A nanobody against a bacterial STAS domain

The target is a STAS domain-containing protein from bacteria, and the binder is a nanobody of 123 residues. All structures here are computer models, and every effect on binding is a prediction that no experiment has tested.

Target sequence: MSHIERKDGVVTMKPGVDIVASQCVGLKKEFLEIINSGEKKISIDLSETEMIDSSGIGLLISIRNSLANNGGGEIELIHLSDDLRQLFKVMRLDNHFTIR

Starting design: QVQLQESGGGLVQAGGSLRLSCTASGRTSSIFIMGWFRQAPGKDREFVAAILWGLGNTDNAGSVKGRFTISRDNAKNTVYLQMNSLKPEDTAVYYCAAGESWSRGGYDSADYWGQGTQVTVSS

Numbering runs sequentially along each chain, without an antibody numbering scheme.

The starting design engages the target through all three CDR loops. In CDR1, F32 rests against the target's D53, S54, I57 and L87. In CDR2, L52, N57 and D59 gather around the target's M91, while L55 reaches its I61. In CDR3, W102 lies along the target's helical D83, Q86 and L87, and pairs backbone to backbone with target I52. That residue belongs to a loop whose E50 forms a salt bridge with the binder's R104. This design is the current lead at the outset, and each mutant is built on whichever design leads at the time.

1. With S101I/W102I, predicted binding comes out much weaker than for the current lead. The binder's S101 sat against target M51 and D53, and W102 hydrogen-bonded to the backbones of target I52 and D83. The mutant cannot be placed reliably, so its contacts are unknown. Branched isoleucines may fit this stretch of CDR3 poorly.

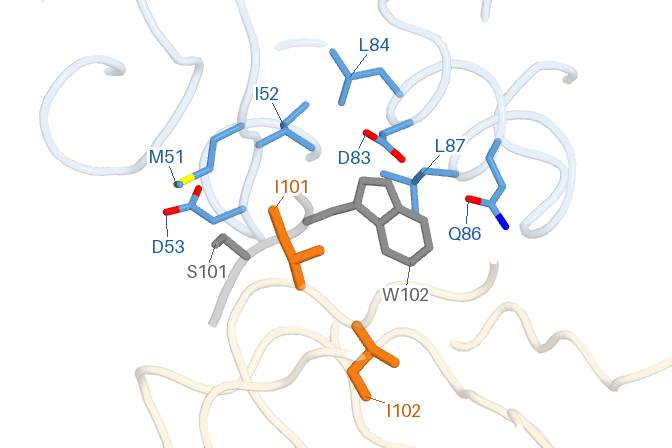
S101I/W102I overlaid on the earlier pose near target M51, I52, D83 and L87, with old side chains gray, new ones orange and target residues blue. Here and below, any dashes link polar atoms that lie close in one sampled model; only those that persist from model to model count as bonds in the text.

2. Binding under W102Y/G106Y is predicted to be severely impaired, and no dependable pose emerges. Tyrosine keeps an aromatic ring at binder position 102, but adds bulk at 106, where glycine only grazed target D83 and Q86. Crowding or lost loop flexibility is plausible, though the two mutations cannot be separated.

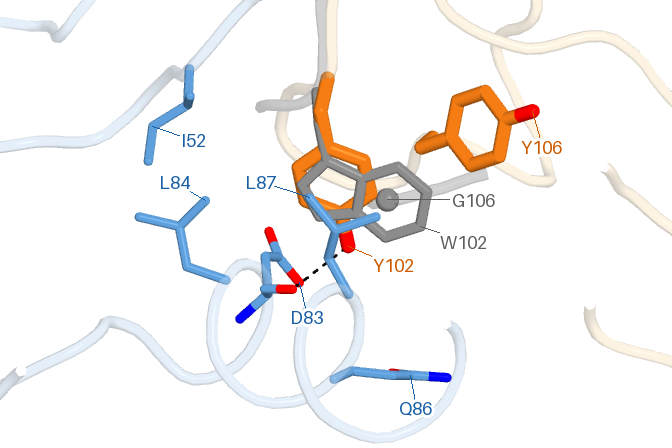
W102Y/G106Y beside target I52, D83, Q86 and L87.

3. I51T/L52D appears to impair predicted binding greatly, leaving the complex uncertain. The binder's I51 only brushed target M91, whereas L52 nestled against M91 and L93. Burying a carboxylate among such hydrophobic side chains would cost it its surrounding water, which may explain the loss.

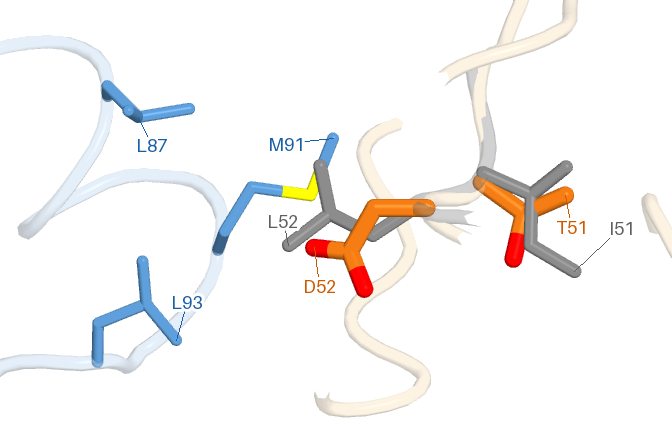
I51T/L52D superimposed on the earlier pose, near target L87, M91 and L93.

4. The binder is altered by L52F/W102L, and its predicted grip is greatly loosened. No convincing pose remains. Both replacements are hydrophobic, but one enlarges the side chain facing target M91 and the other shrinks the one facing L87, suggesting that shape matters as well as hydrophobicity.

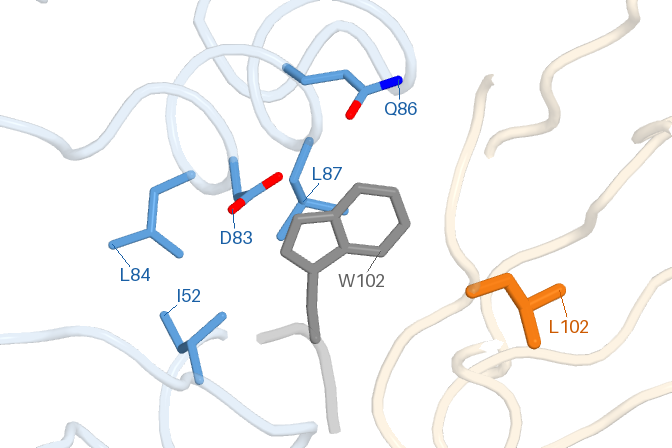
W102L laid onto the earlier pose, by target I52, D83 and L87.

5. With F32W/D59E, modelled binding comes out far below that of the current lead, and the placement is unreliable. Each mutation keeps the chemistry and adds size. There may be little spare room where the binder's F32 met target I57 and L87, or where D59 met V90 and M91.

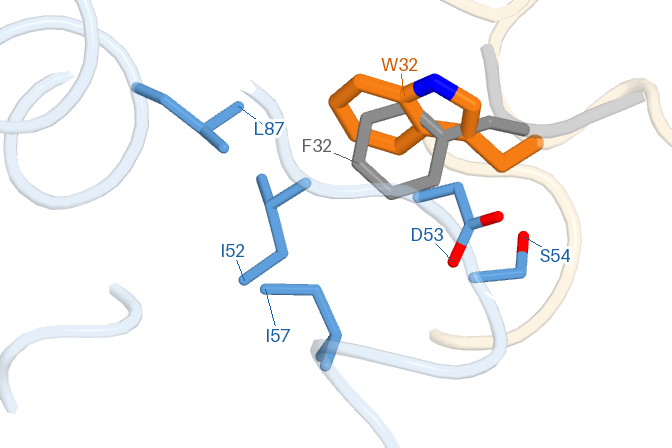
F32W overlaid on the earlier pose, among target D53, S54, I57 and L87.

6. Binding under F32L/W102Y is expected to be badly impaired. The binder's L32 still reaches target D53 and S54 but loses the hydrophobic I57 and L87. Y102 keeps the backbone pairing with target I52, yet gives up the hydrogen bond to D83 and the contact with Q86. Binder D59 also leaves target M91. Thinner hydrophobic packing at 32 is a plausible cause, though it is not isolated.

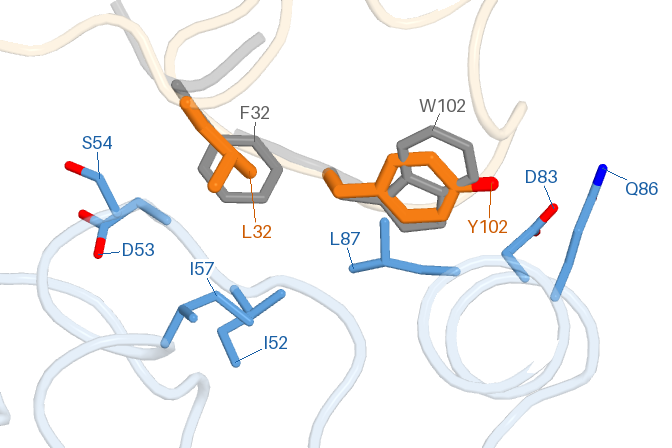
F32L/W102Y with target I52, S54, I57, D83 and L87.

7. W102A/Y107L appears to weaken modelled binding sharply, and the mutant finds no trustworthy pose. Two aromatic rings leave CDR3 together, one from target L87 and one from M91. The smaller replacements probably leave that hydrophobic surface poorly covered.

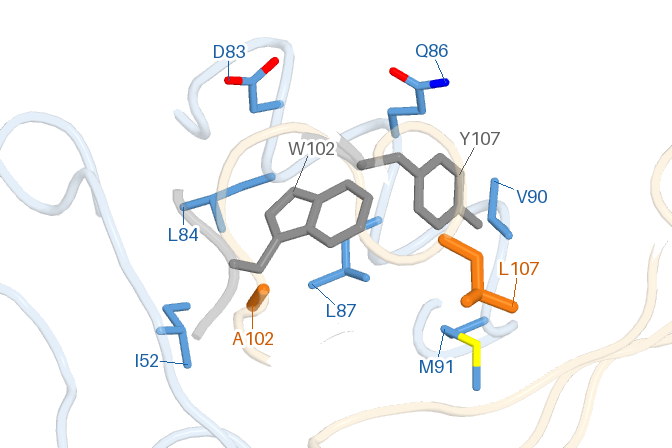
W102A/Y107L facing target D83, L87, V90 and M91.

8. The binder is altered by A50I/D59V, and its computed grip is much looser, with no well-defined complex. Its A50 lay just within reach of target M91, and D59 leaned on V90 and M91. More hydrophobic residues might seem to suit these neighbours, but their branching could crowd the base of CDR2.

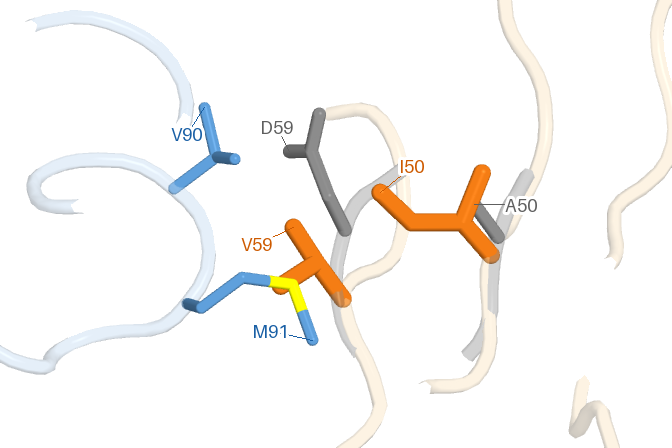
A50I/D59V next to target V90 and M91.

9. With I31Q/L52I, predicted binding comes out far weaker than for the current lead, and the pose is unresolved. The binder's I31 only skimmed target S54, and the mutation at 52 merely moves a branch in the side chain facing target M91 and L93. The old contacts do not explain so large a loss.

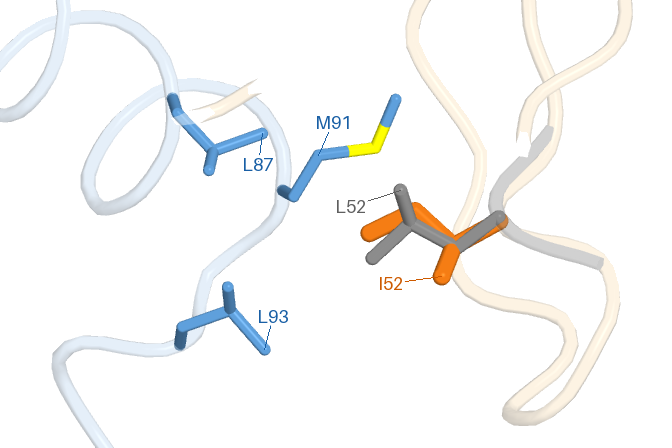
L52I superimposed on the earlier pose, beside target L87, M91 and L93.

10. Binding under L52W/T58Y is predicted to be heavily impaired, with no credible placement. The binder's T58 bonded to target R92 through its backbone, which tyrosine could also do in principle. Two large rings may instead overfill or reshape CDR2, particularly where L52 fitted against target M91.

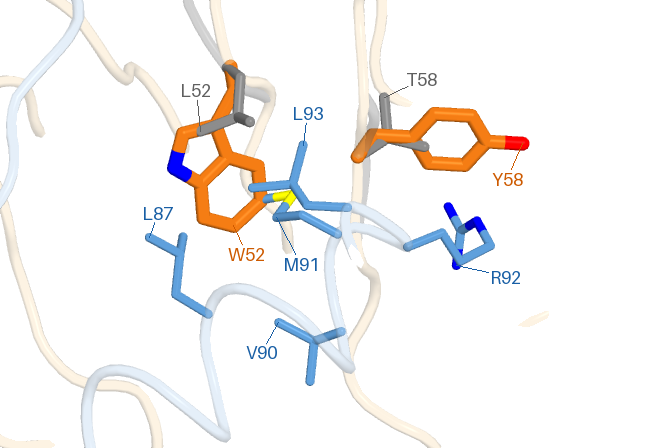
L52W/T58Y laid onto the earlier pose, near target M91, R92 and L93.

11. N57D/S101K appears to reduce predicted binding drastically, and no clear pose is found. The binder's N57 hydrogen-bonded to the backbone of target M91, and aspartate lacks the amide donor that this probably requires. Lysine at 101 could attract target D53, but may be too long for the space serine occupied.

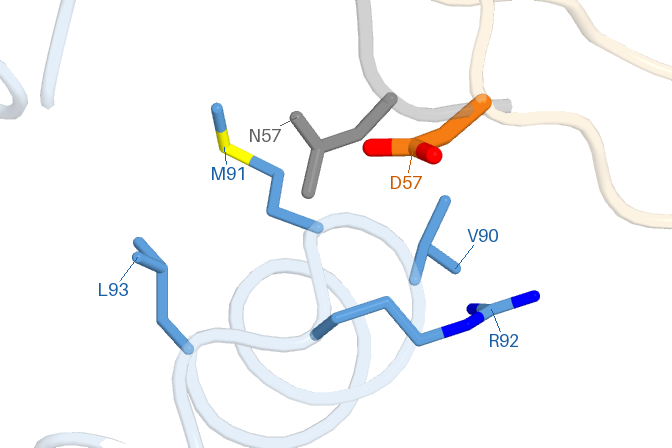
N57D beside target V90, M91 and R92.

12. The binder is altered by G99F/S103G, and its predicted grip is tightened. F99, like the glycine before it, makes no lasting target contact. G103 trades serine's contact with target M51 for a light touch on E50, M51, D83 and L84, and binder R104 gains a backbone pairing with E50. Binder L55, S101 and W102 lose contact with target I61, M51 and Q86, respectively. Glycine may let CDR3 settle against the target loop, though F99 could help shape it. This mutant becomes the current lead.

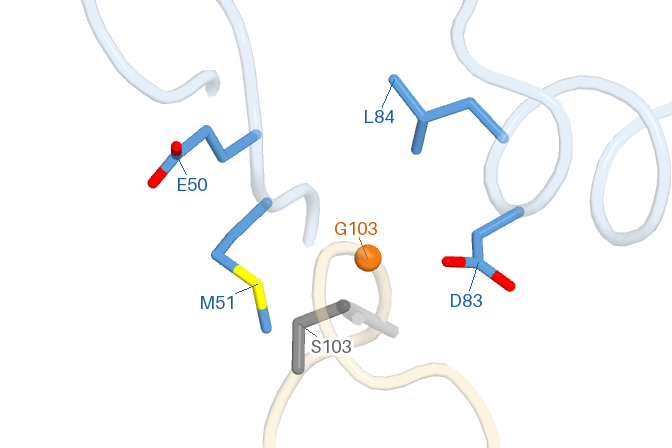
S103G among target E50, M51, D83 and L84.

13. With F32L/I33P, computed binding comes out much weaker than for the current lead, and the complex cannot be modelled with confidence. Leucine removes the ring that spanned target I52, D53, S54, I57 and L87. Proline replaces a residue that only grazed L87, but its rigid backbone may distort CDR1.

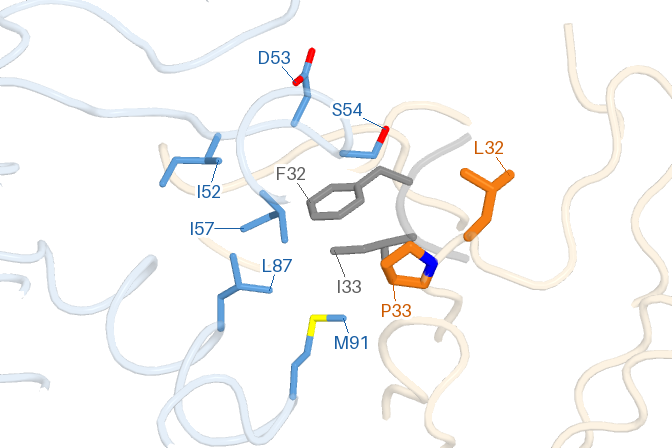
F32L/I33P near target S54, I57 and L87.

14. Binding under F32D/R104S is expected to be greatly impaired, again without a settled pose. Aspartate would put a negative charge beside the target's D53 and its hydrophobic I57 and L87. Serine cannot keep the salt bridge from binder R104 to target E50. Either could be costly.

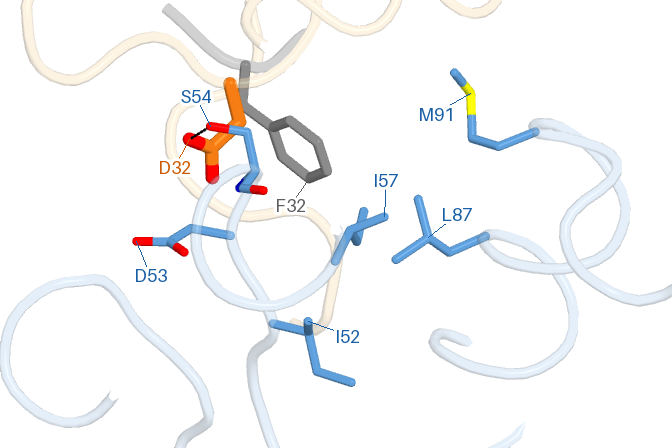
F32D with target D53, I57 and L87.

15. L55F/S109R appears to improve predicted binding. Neither binder position has a persistent target contact in the current lead. Now F55 lies against target S54, I57 and M91, R109 reaches M51, and binder S101 regains M51 as well. Both larger side chains seem to cover surface that was out of reach, and both are carried forward.

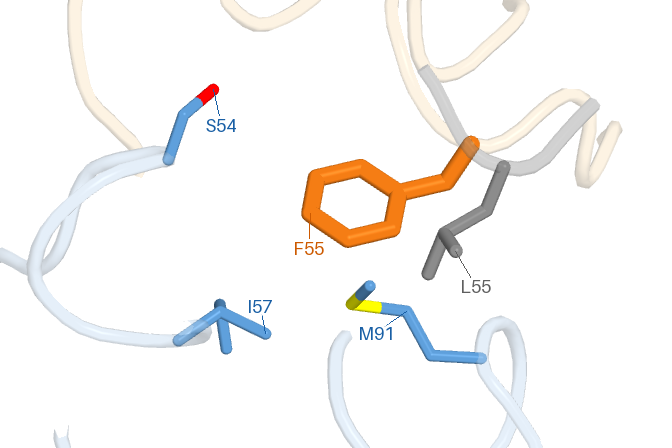
L55F against target S54, I57 and M91.

16. The binder is altered by F55L/W102V, and its modelled grip is loosened. L55 only brushes target I57 and L93. V102 keeps the backbone pairing with target I52 and the contact with L87, but loses the hydrogen bond to D83. Binder N57 lets go of target V90, and R109 of M51. Gains by binder F32, L52 and T58 apparently do not make up for these losses, so the current lead stands.

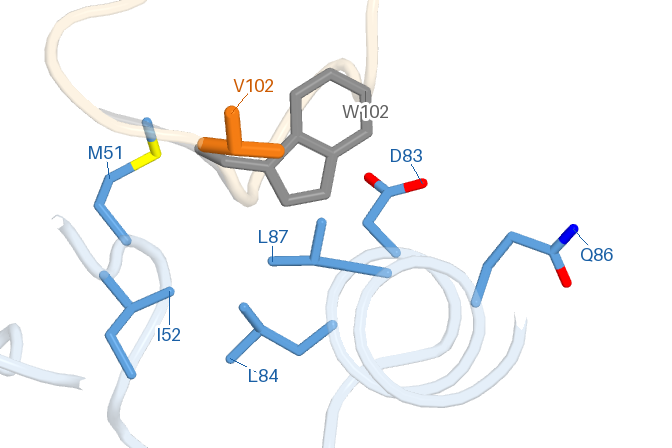
W102V beside target I52, D83 and L87.

17. With L52I/W102Y, predicted binding comes out stronger than for the current lead. The binder's I52 adds target V90 to its contact with M91. Y102 rests against target D83 and L87 and keeps the backbone pairing with target I52, although the hydrogen bond to D83 goes and binder F55 leaves target S54. Closer packing along the helix may be the benefit. Both mutations appeared earlier in much weaker mutants, so partners and background evidently matter. This mutant becomes the current lead.

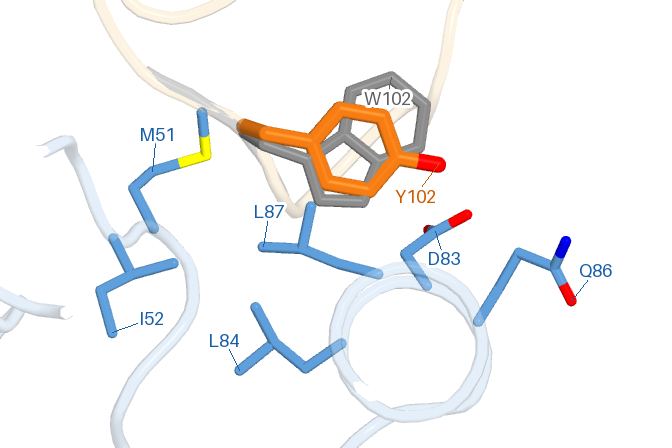
W102Y with target I52, D83, Q86 and L87.

18. Binding under Y102F/G103S is predicted to be impaired. The binder's F102 keeps the same contacts as tyrosine, S103 leans on target M51, and G105 gains a backbone hydrogen bond to target D83. These contacts do not explain the decline, which may reflect the missing hydroxyl or the loss of glycine's flexibility. Neither mutation is kept.

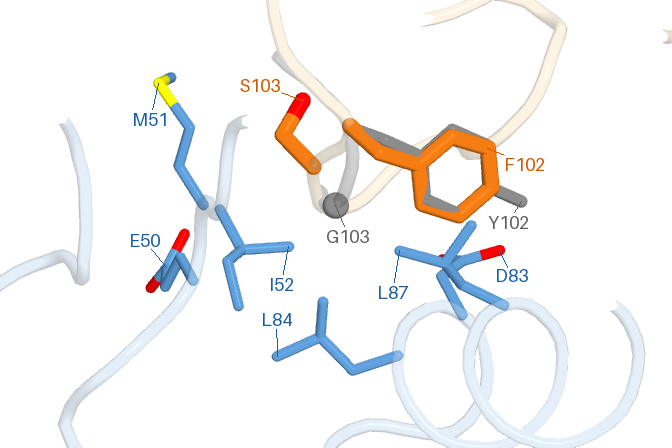
Y102F/G103S near target E50, M51, D83 and L87.

The best design overall is mutant 17, which carries L52I/L55F/G99F/W102Y/S103G/S109R. It is predicted to bind far better than the starting design, and its interface is modelled with confidence.

Final design: QVQLQESGGGLVQAGGSLRLSCTASGRTSSIFIMGWFRQAPGKDREFVAAIIWGFGNTDNAGSVKGRFTISRDNAKNTVYLQMNSLKPEDTAVYYCAAFESYGRGGYDRADYWGQGTQVTVSS

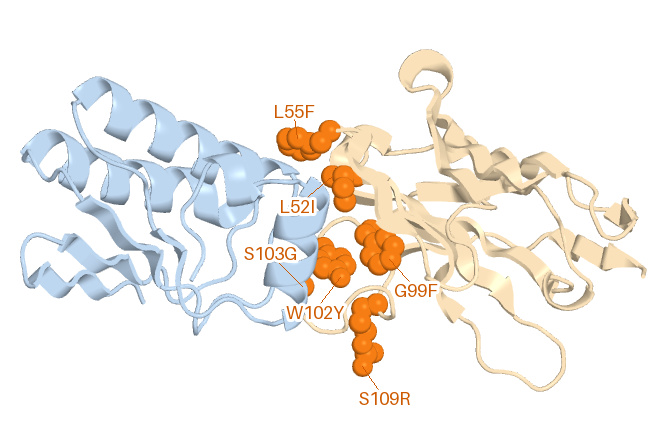
The whole final complex, with the target pale blue, the binder pale orange and side chains that differ from the start as orange spheres.

The predictions favor a binder that covers the target's hydrophobic I57, L87, V90 and M91 with closely fitting side chains. On the binder, that means phenylalanine at 32 over I57 and L87, phenylalanine at 55 over I57 and M91, and a medium aliphatic residue at 52, preferably isoleucine in this background, against V90 and M91. Polar binder residues line the edge, with N57 hydrogen-bonding to the backbone of target V90 and D59 to target Q86.

In CDR3, the predictions favor backbone pairing with the target's loop, from binder 102 to target I52 and from R104 to target E50. An aromatic residue at 102, tyrosine in the best design, covers target L87, and small neighbours, S101 and G103, seem to suit the close approach.

The models argue against negative charge at binder positions 32, 52 or 57, large rings at 52, resizing F32, aliphatic residues at 102 and bulk at 101 or 106. Because every mutant carries two mutations, these preferences are inferences from pairs, and none is established for a single residue alone.